The target is an HhH-GPD domain-containing protein from the PVC group.

Target sequence: MFATLYQTLLKHYPMGPWWPGSSALEVAVGTILTQNTTWKSVERSIQNLKDAGILELNALLEIPEEELAQLIRPSGFAVLKSRRLRNLLEMIRTRYGSSMEKMAERPRDELRKELLDVNGVGRETADSILLYALGIPSFVVDAYTRRILSRHEILPEKMPYDEIRHAFEEALPHETAVYAHFHAMIVEVCKEFCLKTSPRCENCPLRDFPVKPAKFP

Starting minibinder sequence: GLTDEDYELFFELEDKFLSADGDFSEDEGSDFGLFDFLPDELDDVDFDIPRLSEALTAIEKAFYNYKKTGDEKYEIEFVRLMAAAYKEIKRRR

The two are predicted to dock like this:
């Protein structure tokens, strides 16, 4: 089922997007800033941090929290996100000597637990950091994923996050590139076709993907 | 400002009753699952801080004002009110 979903999307989106971040840190910062907003709004905040010359782990921890909030204001919820970001970066400084590379050497499940223990980092954000910032295969489940699975009656909408994640991981090669591309294709098909309201099903790549048996006479 | 206690209470509330991805999306309507942090087991708790419904109304107003204006004072108020409500819930359990 999930492998077939992957192959169906791959026919429509044969090349994944280029890896957009310039560093593991930039990507990890972006995962916090994108909470409850869109990636487009986050790009301005990232540029502000770069223009200020502080997109570096220790510099982000040393800047006053109020100044950090000002720089990331385009992302929304800047007061909360400033504290969430410092919580994450403080864990990395304390446990890994400010080294993203040392953190990436930790076994996935142990690191995932540490990330989840950070105030302000939940399952989607933790898996995004693992996958996109650190190159560690962990499948990212988001609202777009749940929407496709629910609309095609593949899984119950209320299924716990980790059960969905495990179902994808068992059906696919355990490779960062596969997980990242699949997640990106799910996002793109939802933005282009499987809209929250008035979905454009006629031209959707998934239009013939397994659906509820139809019809009636 | 927010105090360290305000942050600790808000994050604990978020961890126990809200998803880490939350329903604070600026692109969505007003239905963020605040009322979901009150399990049915708490229905018999008599809150003497302005009744729970009044507290939730104040929280919703702060959130809406933040969405409407982008003014950080409303974000700060929202977090502080959420933390205060959760502190009272914990005290009565």
């Amino acid at each position: 089922m999930f492998a077939t979903l992957y192959q169906t999307l791959l026919k429509h989106y044969p090349m994944g997007p280029w890896w957009p971040g310039s560093s593991a840190l930039e990507v990890a910062v972006g995962t916090i800033l994108t909470q409850n907003t869109t990636w487009k709004s986050v790009e301005r905040s990232i540029q502000n941090l770069k223009d200020a010359g502080i997109l570096e782990l220790n510099a982000l921890l040393e800047i006053p929290e109020e100044e950090l909030a000002q720089l990331i204001r385009p992302s929304g919820f800047a007061v909360l996100k400033s504290r969430r970001l410092r919580n994450l970066l403080e864990m990395i400084r304390t446990r890994y000597g400010s080294s993203m590379e040392k953190m990436a050497e930790r076994p996935r499940d142990e690191l995932r637990k540490e990330l989840l223990d950070v105030n302000g980092v939940g399952r989607e954000t933790a898996d995004s950091i693992l996958l996109y910032a650190l190159g560690i295969p962990s499948f990212v489940v988001d609202a777009y994923t749940r929407r496709i699975l629910s609309r095609h009656e593949i899984l119950p909408e209320k299924m716990p996050y980790d059960e969905i994640r495990h179902a994808f991981e068992e059906a696919l090669p355990h490779e960062t590139a596969v997980y990242a591309h699949f997640h990106a294709m799910i996002v793109e098909v939802c933005k282009e076709f499987c809209l929250k309201t008035s979905p454009r099903c006629e031209n959707c790549p998934l239009r013939d993907f397994p659906v509820k048996p139809a019809k009636f006479p | 400002g927010l105090t360290d206690e305000d942050y600790e209470l808000f994050f604990e509330l978020e961890d126990k009753f809200l998803s880490a991805d939350g329903d604070f999306s600026e692109d969505e309507g007003s239905d963020f699952g605040l009322f979901d942090f009150l399990p049915d087991e708490l229905d018999d708790v008599d809150f003497d801080i302005p009744r729970l419904s009044e507290a939730l109304t104040a929280i919703e107003k702060a959130f809406y004002n933040y969405k409407k204006t982008g003014d950080e004072k409303y974000e700060i108020e929202f977090v502080r009110l959420m933390a205060a409500a959760y502190k009272e819930i914990k005290r009565r359990r």

Every structure and binding verdict here comes from computation, not from experiment.

The first step puts phenylalanine in place of the binder's Asp27, which grazes target Thr38, and asparagine in place of Tyr66, which rests on target Phe77 and hydrogen-bonds to its backbone. After these replacements, predicted affinity is far lower. No reliable pose emerges, plausibly because asparagine lacks tyrosine's reach and aromatic surface. The starting design remains the reference, the best so far.

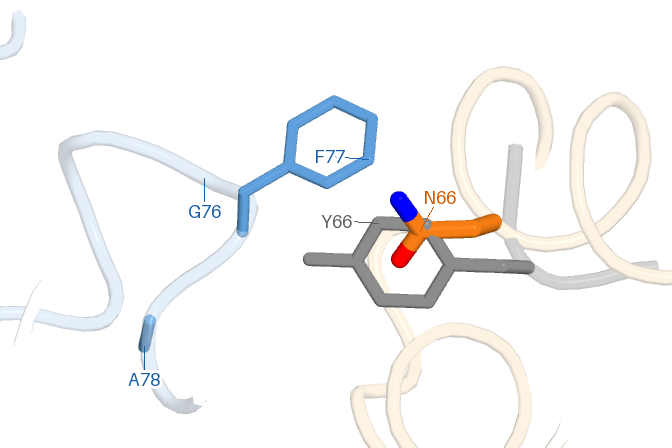
Asparagine in place of Tyr66 near target Gly76, Phe77 and Ala78, with the old side chain gray, the new one orange and target residues blue. Only one of the repeated predictions is pictured each time, with dashes for its possible hydrogen bonds; some don't hold up in repeat predictions, and the text doesn't count them.

The next step tries leucine in place of Ala20, lysine in place of Glu26 and tyrosine in place of Phe63. Ala20 brushes target Gln35, Val121 and Gly122, Glu26 brushes target Asn36, and Phe63 lies against target Phe77. With these installed, the binder is predicted to be much inferior. Its placement is uncertain, so added bulk and reversed charge cannot be told apart as causes.

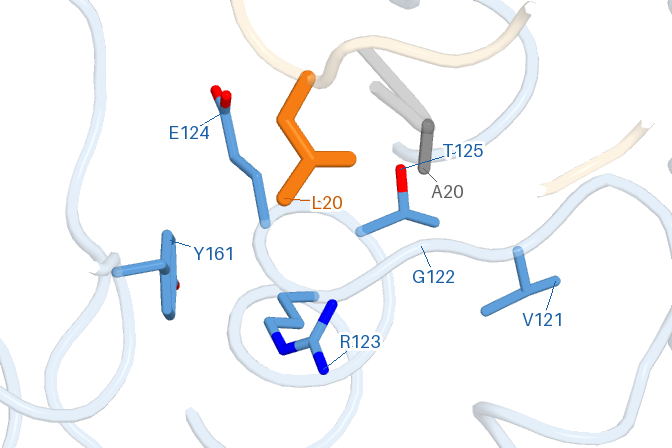
Leucine in place of Ala20, overlaid on the earlier pose near target Val121, Gly122 and Arg123.

Step three brings glutamine in place of Tyr7, aspartate in place of Ser25 and phenylalanine in place of Glu72. The old residues meet target Arg83, Asn36 (lightly) and Val79, respectively. The computed call is severely weakened binding, with no dependable pose. Losing the ring against the arginine may contribute.

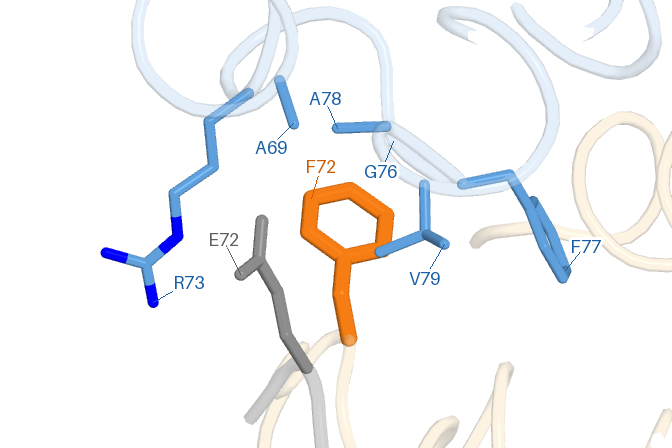
Phenylalanine in place of Glu72, overlaid on the earlier pose near target Arg73 and Val79.

Step four revisits those contacts with target Arg83 and Val79, using tryptophan in place of Tyr7 and isoleucine in place of Glu72. It adds lysine in place of Glu28, which skims target Lys196. The binder is expected to show a large loss in affinity. The complex is poorly defined, but more hydrophobic surface is apparently not enough, and the two lysines may repel.

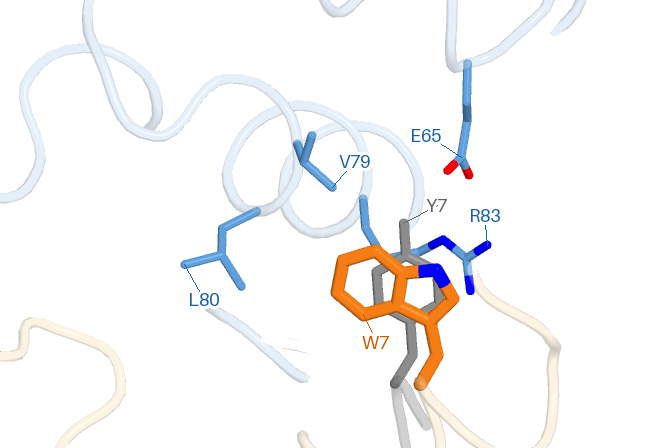
Tryptophan in place of Tyr7 beside target Val79, Leu80 and Arg83.

Step five has glycine in place of Phe11, isoleucine in place of Phe24 and proline in place of Glu75. Phe11 nestles among target Leu80, Arg83, Arg84, Asn119 and Gly120, while Phe24 touches target Asn36 and Phe77. Glu75 leans on target Phe77 and Val79 and hydrogen-bonds to the backbone from Ala78 to Leu80. The predicted hold is far looser, and no credible pose remains. Glycine and proline give up those side-chain interactions and probably destabilize their helices.

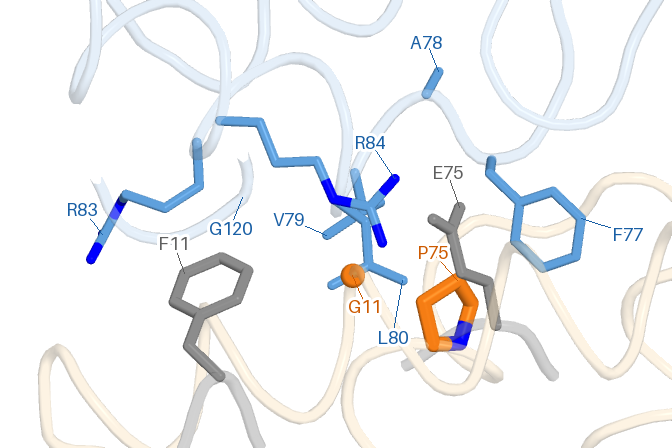
Glycine in place of Phe11 and proline in place of Glu75, overlaid on the earlier pose near target Phe77, Leu80 and Arg84.

Step six uses aspartate in place of Phe10, which covers target Leu80, and glutamine in place of the backbone-binding Glu75. Afterward, modelled affinity is much lower, without a settled pose. A carboxylate suits leucine poorly, and a neutral amide probably grips backbone NH groups less well than glutamate.

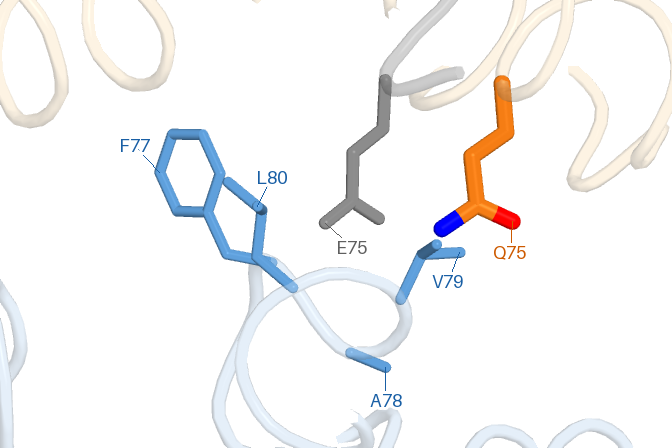
Glutamine in place of Glu75, overlaid on the earlier pose near target Phe77 through Leu80.

Step seven places leucine in place of Asp21, which hydrogen-bonds through its backbone to target Asn36 and sits near the like-charged target Glu124. Alanine in place of Glu26, at the edge of target Asn36, accompanies it. With both installed, the binder is expected to prove far inferior. No trustworthy pose is found; any relief from repulsion may be outweighed by a change in loop shape.

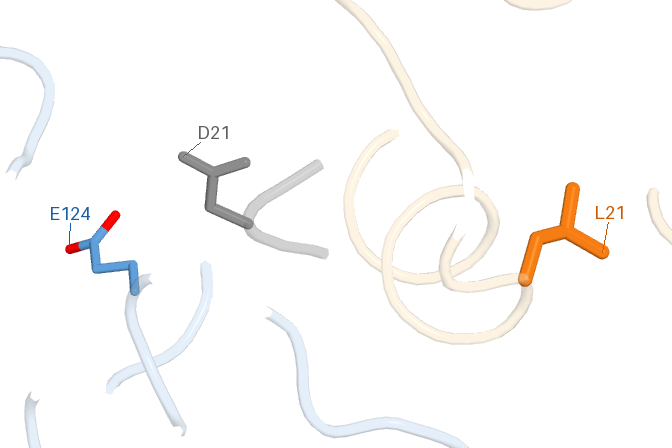
Leucine in place of Asp21, overlaid on the earlier pose near target Glu124.

Step eight combines arginine in place of Tyr7, glutamate in place of Asp23 and isoleucine in place of Phe24. Tyr7 lies on target Arg83, Asp23 just reaches target Asn36, and Phe24 meets target Asn36 and Phe77. Binding is predicted to be greatly weakened, and the pose is unresolved. Removing two aromatic contacts is a plausible cause. The starting design is still the reference.

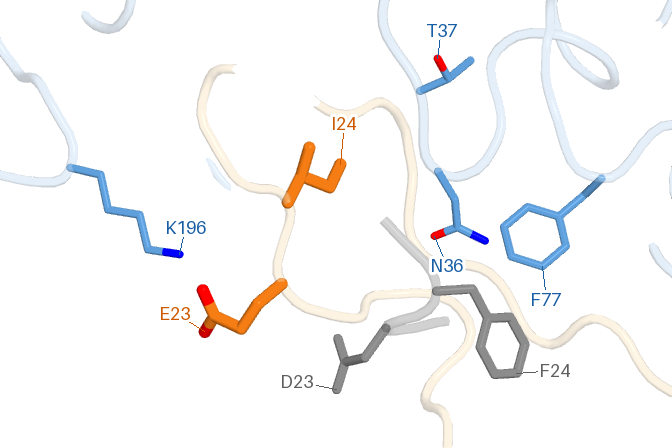
Isoleucine in place of Phe24 and glutamate in place of Asp23, overlaid on the earlier pose near target Asn36 and Phe77.

Step nine introduces arginine in place of Leu18 and lysine in place of Phe35, loop positions without lasting target contact. The binder shows a predicted gain in affinity and becomes the reference. Neither new residue engages the target steadily, but the pose shifts and binder Asp15 forms a salt bridge with target Arg123. The benefit seems indirect, perhaps through rearrangement of the acidic loop.

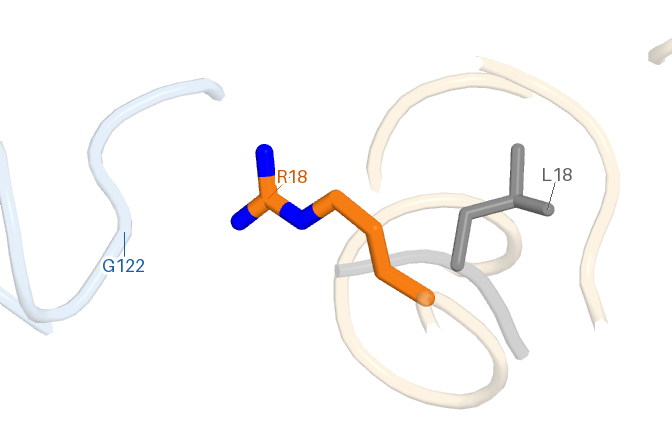
Arginine in place of Leu18 near target Gly122.

Step ten tries tyrosine in place of Phe24, which now only grazes target Asn36 and Ala143. Glutamate in place of Gly29 and leucine in place of Glu41 come at positions with no steady contact. The modelled hold is tighter, and all three carry forward. Tyr24 packs against target Tyr144 and hydrogen-bonds to it through its own backbone, while the other two stay unengaged. This may offset the loss of the Asp15 bridge and binder Arg18's new proximity to target Arg84.

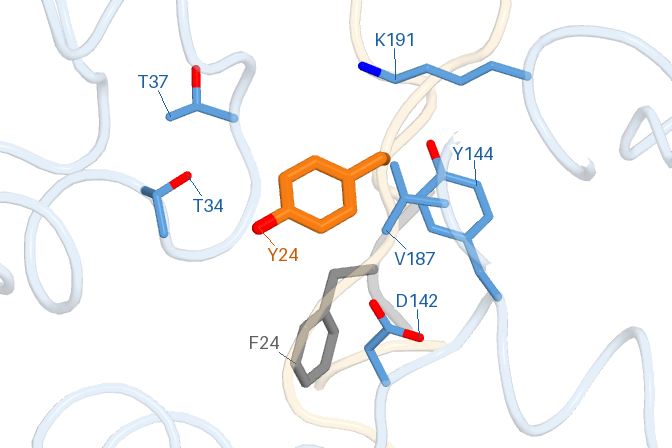
Tyrosine in place of Phe24 near target Asp142 and Tyr144, with the old binder overlaid on the new pose.

Step eleven sets alanine in place of Leu13, which has no regular target contact, and phenylalanine in place of Tyr24, the partner of target Tyr144. After this pair, predicted affinity is higher, making a new reference. Phe24 settles on target Asn36 and Thr37, and Ala13 stays out of contact. Binder Asp15 regains target Arg123, Glu28 packs against target Lys196, and Asp40 pairs with target Lys158. Better charge pairing may explain the gain, and the tyrosine hydroxyl appears dispensable.

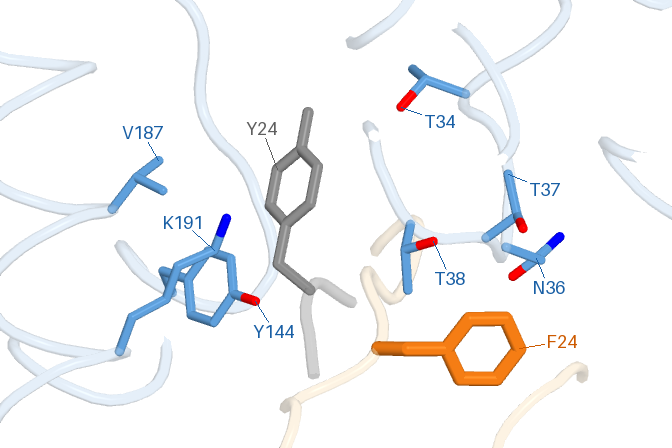
Phenylalanine in place of Tyr24 near target Asn36, Thr37 and Tyr144.

Step twelve has aspartate in place of Ser19, which brushes target Arg146, and glutamate in place of Gly33, which has no steady partner. With these installed, the binder is predicted to be inferior. Asp19 bridges to target Arg123 and Glu33 finds no partner. The pose shifts, and the binder loses Asp15's bridge, Asp21's backbone hydrogen bond to target Glu124 and Glu28's contact with target Lys196. The new bridge seems merely to displace the old one.

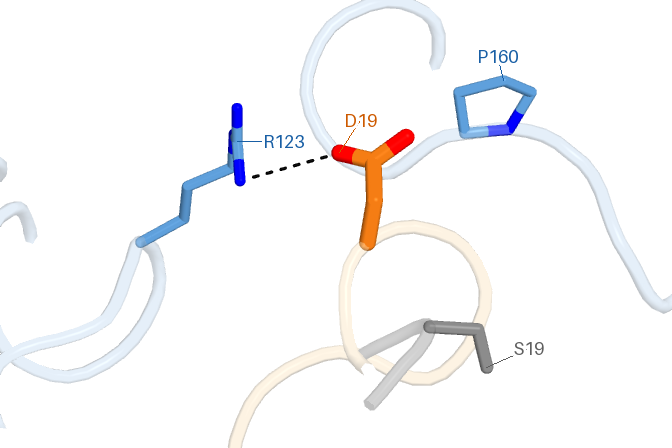
Aspartate in place of Ser19 near target Arg123, with the old binder overlaid on the new pose.

Step thirteen uses methionine in place of Phe10, on target Leu80, and leucine in place of Arg18, near target Arg84. The computed call is weakened binding. Met10 still meets target Leu80 and Leu18 has no steady contact, but binder Asp21 loses its bond to target Glu124 and Phe32 leaves target Asn36. Arg18 may help shape the loop despite the nearby like charge, though methionine could also be responsible.

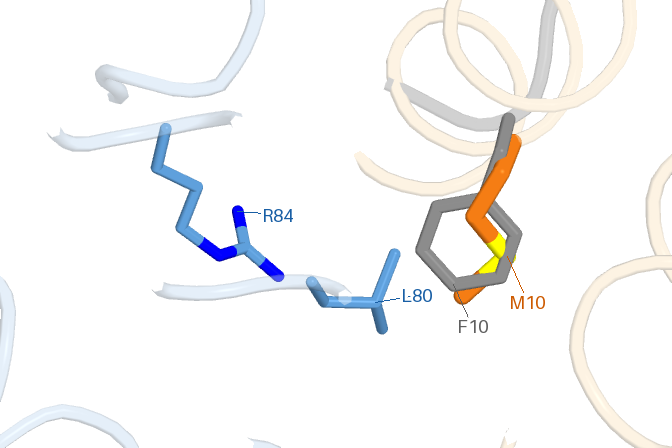
Methionine in place of Phe10 beside target Leu80 and Arg84.

Step fourteen puts arginine in place of Asp15, the partner of target Arg123, and leucine in place of Phe24, which lies on target Asn36 and Thr37. The binder is expected to lose affinity relative to the reference. Arg15 hydrogen-bonds to target Asn119 and the backbone of Leu116 and Val118, while Leu24 only skims target Thr34, Thr37 and Glu124. Binder Tyr7, Asp21 and Glu28 also lose their respective contacts with target Leu80, Glu124 and Lys196. The new hydrogen bonds apparently cannot repay the lost bridge and packing.

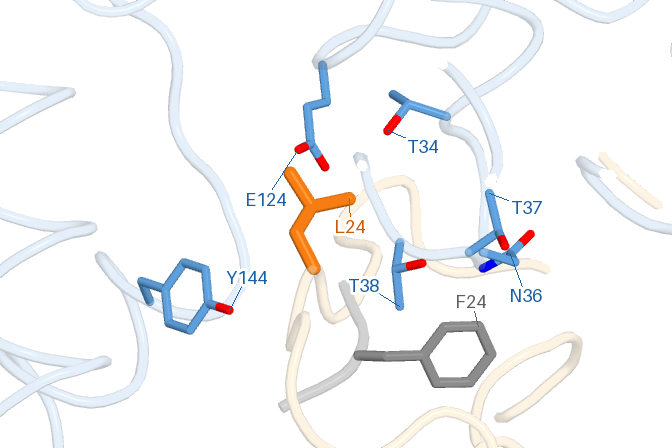
Leucine in place of Phe24 near target Thr34, Asn36, Thr37 and Glu124.

Step fifteen combines glutamate in place of Tyr7, methionine in place of Phe10 and alanine in place of Asp27. Tyr7 now spans target Val79, Leu80 and Arg83, Phe10 adjoins target Leu80, and Asp27 has no stable contact. The predicted hold is much looser, with no reliable pose. Stripping two rings from this hydrophobic patch is the likely reason.

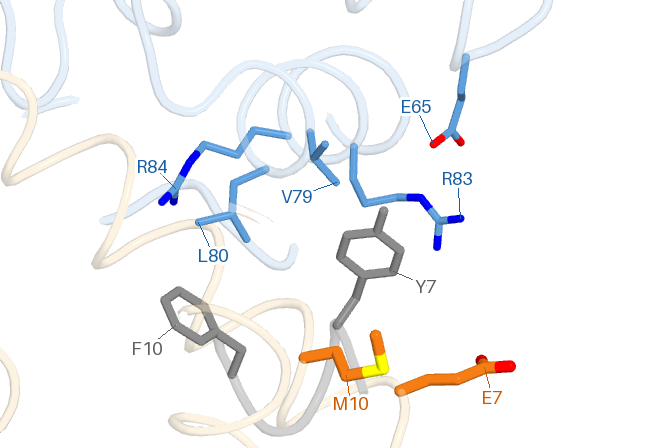
Glutamate in place of Tyr7 and methionine in place of Phe10, overlaid on the earlier pose near target Val79, Leu80 and Arg83.

Step sixteen tries tryptophan in place of Phe37, which rests on target Asn36, and glutamine in place of Glu75, which binds the target backbone from Ala78 to Leu80. After these replacements, predicted affinity is far lower. Trp37 makes no steady contact, and Gln75 keeps its packing but drops the bond to target Ala78. The pose shifts, separating binder Asp15, Asp21 and Asp36 from target Arg123, Glu124 and Lys196, respectively. Both variants with Gln75 fare badly, suggesting that the carboxylate matters, although neither isolates it.

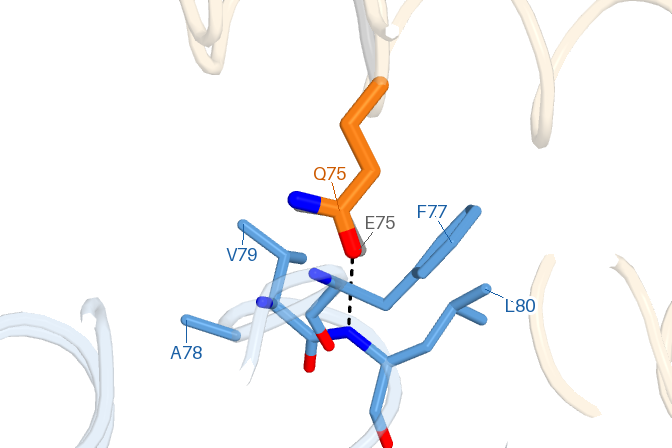
Glutamine in place of Glu75 beside target Phe77 through Leu80.

The best design overall comes from step eleven. It carries Ala13, Arg18, Glu29, Lys35 and Leu41, has a confidently modelled interface, and is predicted to bind far better than the start.

Final sequence: GLTDEDYELFFEAEDKFRSADGDFSEDEESDFGLKDFLPDLLDDVDFDIPRLSEALTAIEKAFYNYKKTGDEKYEIEFVRLMAAAYKEIKRRR

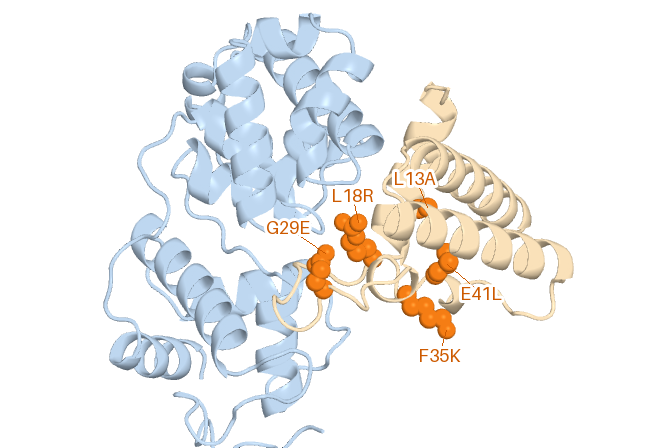
The final complex, with the target pale blue, the binder pale orange and side chains that differ from the start as orange spheres.

The predictions favor preserving an aromatic core, although every step combines replacements and no single position is tested alone. Binder Tyr7, Phe10 and Phe11 cover the target's surface around Leu80 and Arg83, while Phe63 and Tyr66 meet target Phe77. Binder Ile76 and Val79 add aliphatic packing on target Val79 and Leu80, and Glu75 offers a carboxylate to the adjoining backbone. In the binder's loop, Phe24, Phe32 and Phe37 gather around target Asn36, with position 24 faring best when aromatic.

Around that core, the models favor acids facing the target's basic residues: binder Asp4 with Arg83, Glu14 with Arg84, Asp15 with Arg123, Asp36 with Lys196, Asp40 and Asp43 with Lys158, and Glu72 with Arg73. They argue against removing the rings, neutralizing Glu75, replacing Asp21, putting glycine or proline at helical contacts, or adding a rival acid for target Arg123. All the retained replacements fall at positions that had no steady target contact, so the predicted gains seem to come from tuning the surroundings while leaving the anchors intact.